Nanobody substitutions against a CARD domain-containing protein

The target was a CARD domain-containing protein from Percomorphaceae, possibly a single domain of it. Its site consisted mainly of helices and their adjoining loops. Every structure and binding outcome described here was computed, not measured.

Target sequence: MSRLLTVRSQFIERVSEPVLNKLLDKLLQQRVINDQEMESVRSQQSRADKARDVMDTVRRKGREARLLLIAALCEEDRCLSTELNLNEDRLGKSL

Starting nanobody: QVQLVESGGGLVQAGGSLRLSCTASGRTSSIELTAWFRQAPGKERDRVSAIVWDDGFTWYHDSVKGRFTISRDNAKNTVYLQMNSLKPEDTAVYYCAALASPGGNFANYFMYWGQGTQVTVSS

Predicted complex (target, then binder):
Amino acid sequence: MSRLLTVRSQFIERVSEPVLNKLLDKLLQQRVINDQEMESVRSQQSRADKARDVMDTVRRKGREARLLLIAALCEEDRCLSTELNLNEDRLGKSL
Amino acid sequence: QVQLVESGGGLVQAGGSLRLSCTASGRTSSIELTAWFRQAPGKERDRVSAIVWDDGFTWYHDSVKGRFTISRDNAKNTVYLQMNSLKPEDTAVYYCAALASPGGNFANYFMYWGQGTQVTVSS
């Protein structure tokens, strides 16, 4: 489990609400998510549930959407994006 | 680092065509996605199209579907935007952008931007 901690789990645990709001605005502007998906995220009551909804929505949309989420995160929280990439790569390579 | 150079912009009559090119140099093996954005005066920059490099998946803004085609020349590290049936509303500066990790690992992803090329569609 600790060796399989995913980008998803760390994003949900660590993304701040201010960064999450900026990500949502950028994803909507870039047409990665639509208004209905934004409404769904905003209806969640906790930061973690909002982060979960965003991540799962983007993952369902496929790789193009995931890549654009990564780009937005790198722009809005470089430290977190760096840690997420490092964790995923090192765990994947060690198998 | 990744550097992007756009070309192919210009002045064209409504109904005409242009082909934009975006050529990447530097650590291009780390590019995952190239996108075209455009920005008209007084408006926010908007995503027009994108292509994922390894599987060729393409995305288009609804306003350009059926008129614009994005493609990639694997050998030349070049992405094209073929723009047909141009309208005055397509007038903008067009920017090429690439998502890449030039550090050679998963430490950082960056969006790299070209300088932009002007497209002007006259009625």

In the starting model, the binder's Leu33, Val52, Leu99 and Tyr109 covered a hydrophobic patch formed by target Leu67, Leu68, Ile70 and Ala71. Around it, target Arg31, Arg63 and Glu64 made salt bridges with the binder. Each design was built on and compared with the template, meaning the best design so far, initially the starting nanobody. Numbering runs sequentially along each chain and follows no antibody scheme.

D54W vs. the template: predicted binding was far weaker. Asp54, in CDR2, had formed a salt bridge with target Arg63, and with tryptophan there the binder could not be placed reliably. A bulky neutral ring cannot replace that charge pairing, which probably contributed to the loss.

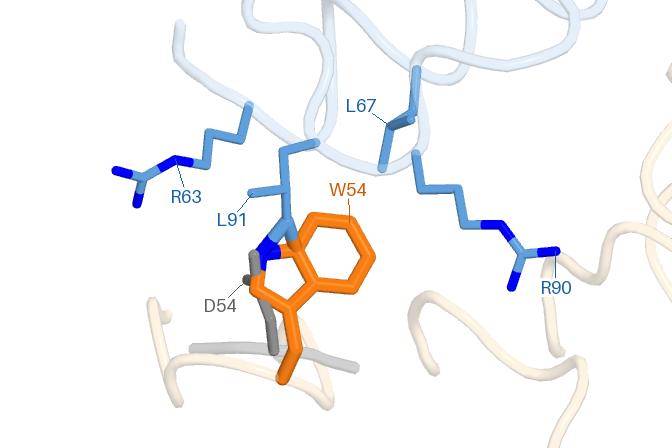
D54W, with the old side chain in gray, the new one in orange, and target Arg63, Leu67, Arg90 and Leu91 in blue. In every panel, a dashed line is a polar contact in that particular model; the description keeps to bonds found in a majority of the models.

D55E was best thought of as neutral for predicted binding. Asp55, in CDR2, had only grazed target Arg63, whereas the longer glutamate lay against it and formed a salt bridge. Binder Tyr109 also picked up target Cys74. The added contacts brought no evident benefit, and the template kept Asp55.

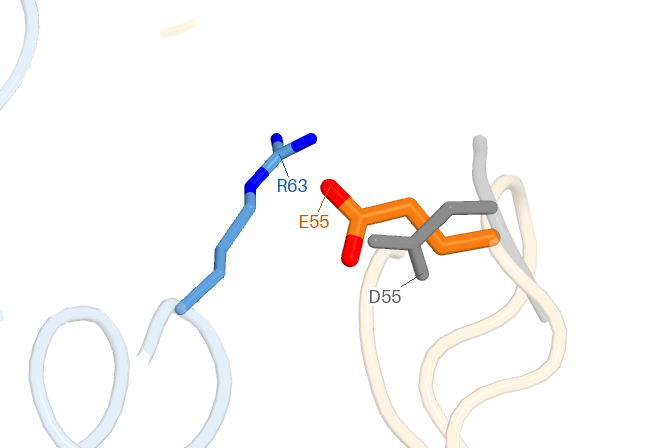
D55E beside target Arg63.

Against the template, D54F was predicted to leave the nanobody a poorer binder. The salt bridge from CDR2 to target Arg63 was again removed, and no dependable binding mode emerged. Phenylalanine cost less than tryptophan, but both results suggested that position 54 needed its negative charge.

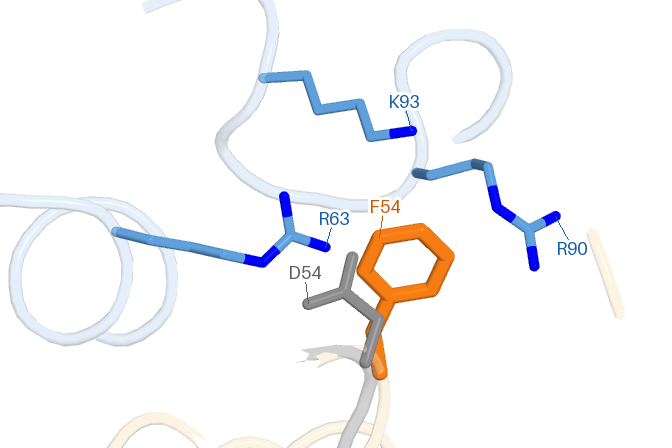
D54F with target Arg63, Arg90 and Lys93.

As a result of V52D + L99Y, much predicted affinity was lost. Val52 in CDR2 had rested on target Glu64 and Leu67, and Leu99 in CDR3 on target Leu67 and Ala71. The new complex was too uncertain to interpret. Aspartate may have been repelled by Glu64, or tyrosine may have crowded the hydrophobic patch, but the two effects could not be separated.

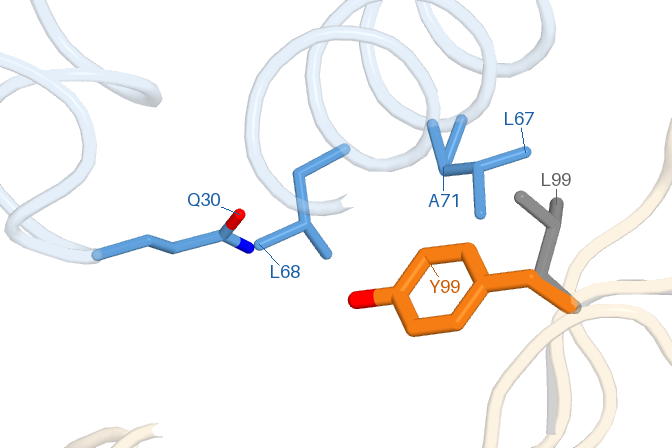
L99Y, with the variant laid onto the earlier pose, near target Gln30, Leu67, Leu68 and Ala71.

For F106L + N108L, predicted affinity was flagged as sharply down. Both CDR3 residues had been peripheral, with Phe106 brushing target Asn85 and Leu86, and Asn108 brushing target Arg78 and Asn85. Even so, the variant had no convincing placement, a loss that such light contacts did not explain.

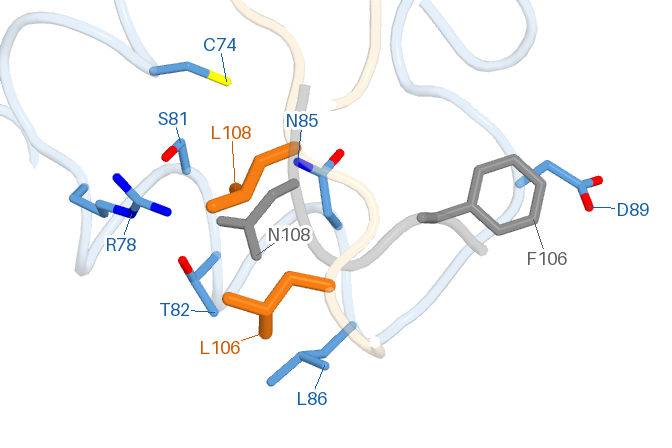
F106L + N108L among target residues including Arg78, Thr82, Asn85 and Leu86.

L33F vs. the template: modelled binding was much weaker. Leu33, in CDR1, had sat against target Glu64, Leu67 and Leu68, and its replacement left the binding mode unresolved. Since phenylalanine is also hydrophobic, the likely problem was the size and flat shape of its ring.

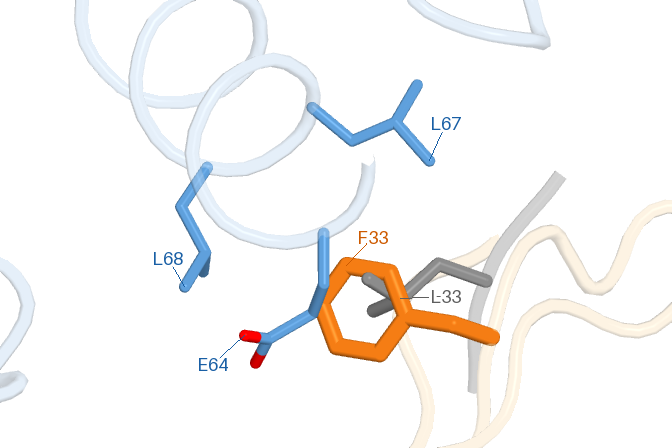
L33F with target Glu64, Leu67 and Leu68.

F106L + N108G amounted to a neutral change in predicted binding. In CDR3, Leu106 settled against target Leu86, while Gly108 stayed in marginal contact with target Arg78 and Asn85. Binder Asp54 gained a salt bridge to target Lys93. This design differed from F106L + N108L only at position 108, which pointed to Leu108 as the liability in that pair, perhaps because it put nonpolar bulk beside polar residues. The template was unchanged.

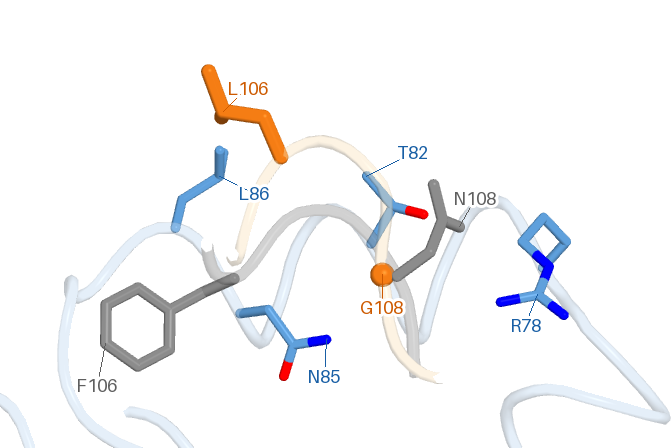
F106L + N108G, with the old binder laid onto the new pose, near target Arg78, Thr82, Asn85 and Leu86.

Against the template, F57I + F106W was predicted to make the nanobody a better binder. In CDR2, Phe57 had leaned on target Glu64, whereas Ile57 only just reached target Arg63. In CDR3, Trp106 lay against target Leu84, Asn85 and Glu88, a region that phenylalanine had merely skimmed. Binder Asp55 also gained a salt bridge to target Arg63, and binder Tyr109 met target Cys74. The broader indole ring plausibly helped, although neither substitution was tested alone. This design became the template.

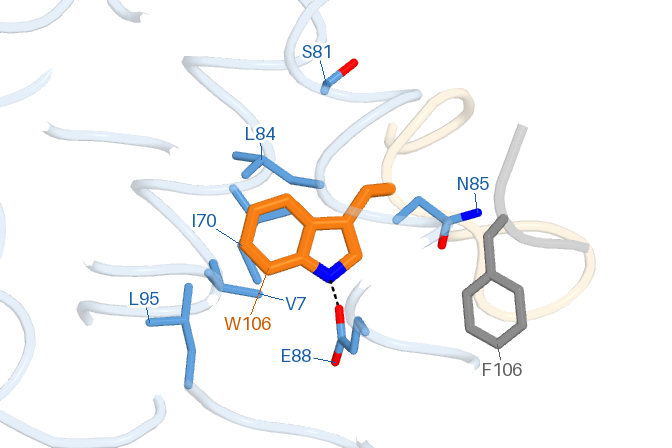
F106W, with the old binder laid onto the new pose, near target residues including Leu84, Asn85 and Glu88.

As a result of I57R + W106F, a great deal of computed affinity was lost. The design gave up the tryptophan that had met target Leu84, Asn85 and Glu88, and it yielded no trustworthy complex. It differed from the starting nanobody only by Arg57, so repulsion between that residue and nearby target Arg63 was a reasonable further suspect.

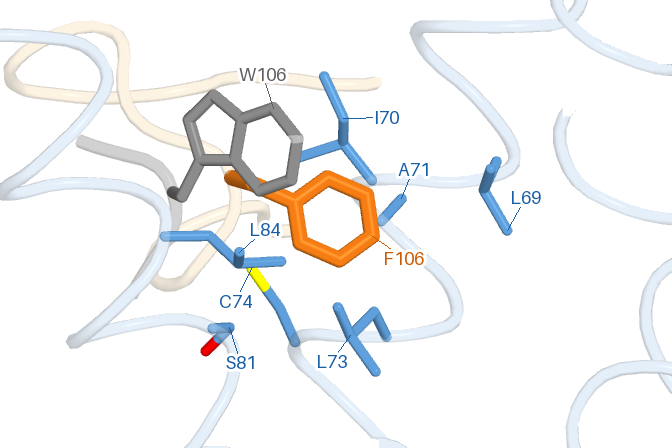
W106F, with the variant laid onto the earlier pose, near target residues including Ile70, Cys74, Ser81 and Leu84.

The check on L99T + N108L showed predicted affinity steeply down. Binder Leu99 had covered target Leu67 and Ala71, and binder Asn108 had lightly touched target Cys74 and Arg78. With both CDR3 positions changed, the orientation became uncertain. The smaller, polar threonine probably covered the patch poorly, but Leu108 was already suspect, so either could have been responsible.

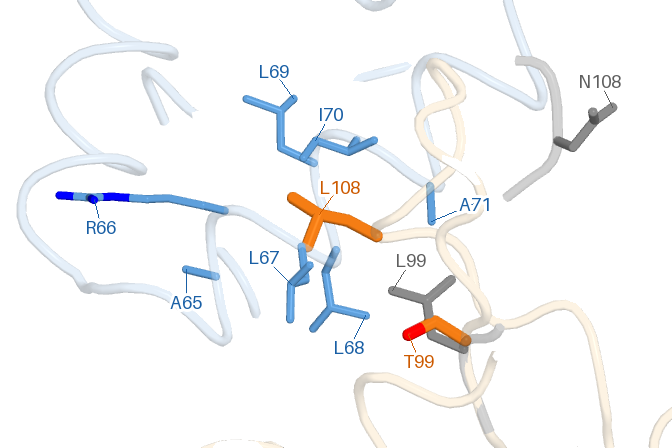
L99T + N108L, with the variant laid onto the earlier pose, near target residues including Leu67, Ile70 and Ala71.

A107G vs. the template: predicted binding was far stronger. Ala107, in CDR3, had made a backbone hydrogen bond to target Arg78 and rested on target Thr82. The Gly107 backbone instead hydrogen-bonded to target Ser81 and Thr82 and to the backbone of target Leu86. Glycine has no methyl group and allows more backbone angles, which probably let the loop fit more closely where the helix ended. Elsewhere, binder Leu33 gained contact with target Leu68, and binder Asp55 and Ile57 closed onto target Arg63, while framework Asp46 and Arg47 lost packing against target Arg31. The substitution was carried forward into the template.

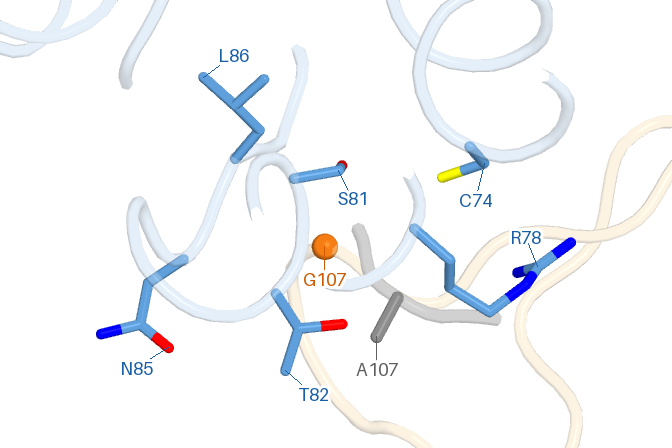
A107G with target Cys74, Arg78, Ser81, Thr82, Asn85 and Leu86.

E32F counted as a major downgrade to predicted binding. Glu32, in CDR1, lay against target Leu67 in the template, and the variant could not be positioned with confidence. That contact alone did not explain the result. The ring may have been too bulky, or the acid may still have suited target Arg63, its partner in the starting model.

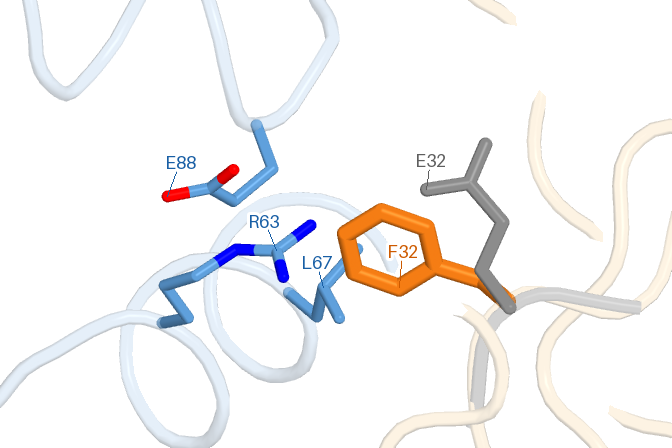
E32F, with the variant laid onto the earlier pose, near target Arg63, Leu67 and Glu88.

Against the template, N108F was predicted to leave a much poorer binder. Asn108, in CDR3, by now made a hydrogen bond to target Arg78, which phenylalanine traded for packing against target Arg78 and Thr82. Binder Glu32 regained its salt bridge with target Arg63, but binder Asp55 and Ile57 lost their packing there, as did binder Trp106 with target Asn85. Together with the leucine and glycine designs, this suggested that hydrophobic bulk at position 108 disturbed the wider fit.

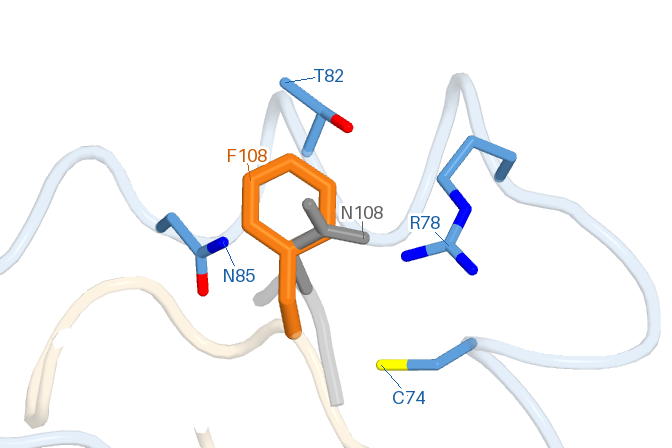
N108F with target Cys74, Arg78, Thr82 and Asn85.

As a result of D55V, much of the expected affinity was lost. Asp55, in CDR2, had lain against target Arg63 and formed a salt bridge with it. Val55 met target Leu67 and Leu68 instead, with the binder in a different pose. Because glutamate had been tolerated in an earlier template, negative charge seemed to be what mattered here.

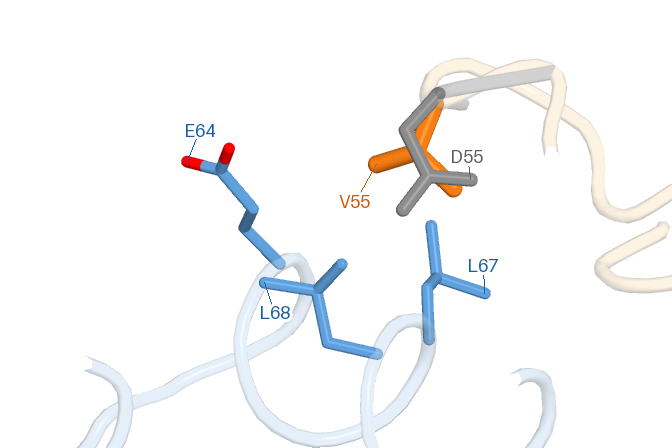
D55V, with the old binder laid onto the new pose, near target Glu64, Leu67 and Leu68.

For A50Y + L99I, computed affinity was flagged as far lower. Ala50 in CDR2 had scarcely reached target Glu64, while Leu99 in CDR3 had sat on target Leu67 and Ala71. No reliable complex was obtained. Tyrosine may have lacked room, or the beta-branched isoleucine may have fitted the patch badly, and this design could not distinguish the two.

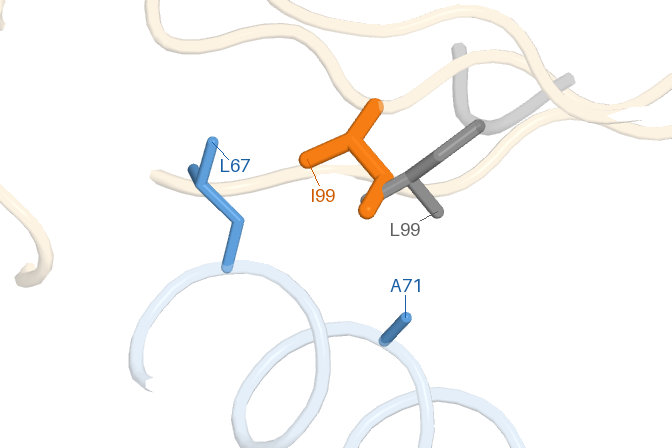
L99I with target Leu67 and Ala71.

G107F vs. the template: predicted binding was far weaker. Binder Gly107 had made backbone hydrogen bonds to target Ser81, Thr82 and Leu86, and the variant had no well-defined placement. Even alanine had been less favorable than glycine, so a large ring probably blocked the close approach of CDR3.

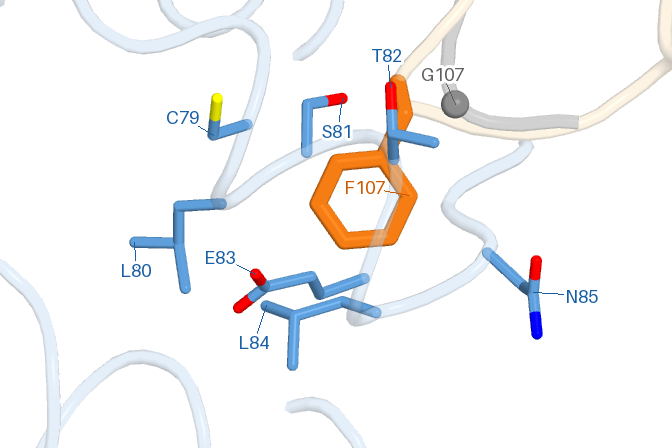
G107F, with the variant laid onto the earlier pose, near target residues including Ser81, Thr82 and Asn85.

The best design overall carried F57I + F106W + A107G. Its interface was modelled with confidence, and it was predicted to bind far better than the starting nanobody.

Final sequence: QVQLVESGGGLVQAGGSLRLSCTASGRTSSIELTAWFRQAPGKERDRVSAIVWDDGITWYHDSVKGRFTISRDNAKNTVYLQMNSLKPEDTAVYYCAALASPGGNWGNYFMYWGQGTQVTVSS

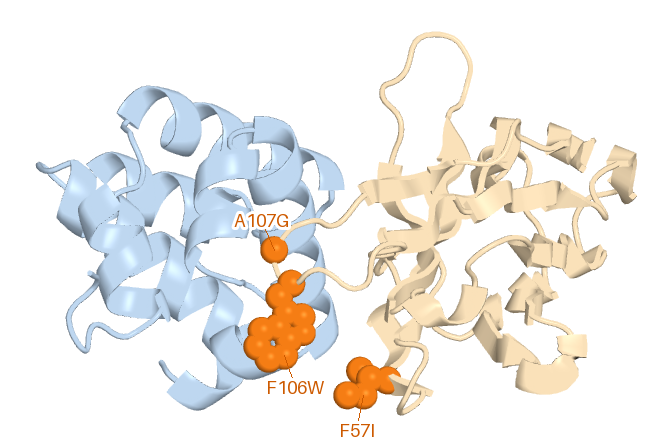
The whole final complex, with the target in pale blue, the binder in pale orange and the side chains that differ from the start as orange spheres.

The predictions favored a binder that covered target Leu67, Leu68 and Ala71 with the aliphatic side chains of Leu33, Val52 and Leu99, kept Glu32 alongside, and offered acids at positions 54 and 55 to target Arg63. Framework Asp46 and Arg47 paired with target Arg31 and Glu64, although neither was varied. In CDR3, the clearest preference was for glycine at 107, whose backbone bonded to target Ser81, Thr82 and Leu86. Position 108 suited asparagine and appeared to tolerate glycine, while Trp106 was favored in combination with Ile57. The predictions argued against aromatic rings at binder positions 32, 33, 54 and 107, hydrophobic bulk at 108, and removal of either CDR2 acid. Less certainly, because the substitutions came in pairs, they also disfavored tyrosine at 50, aspartate at 52, arginine at 57 and replacement of Leu99.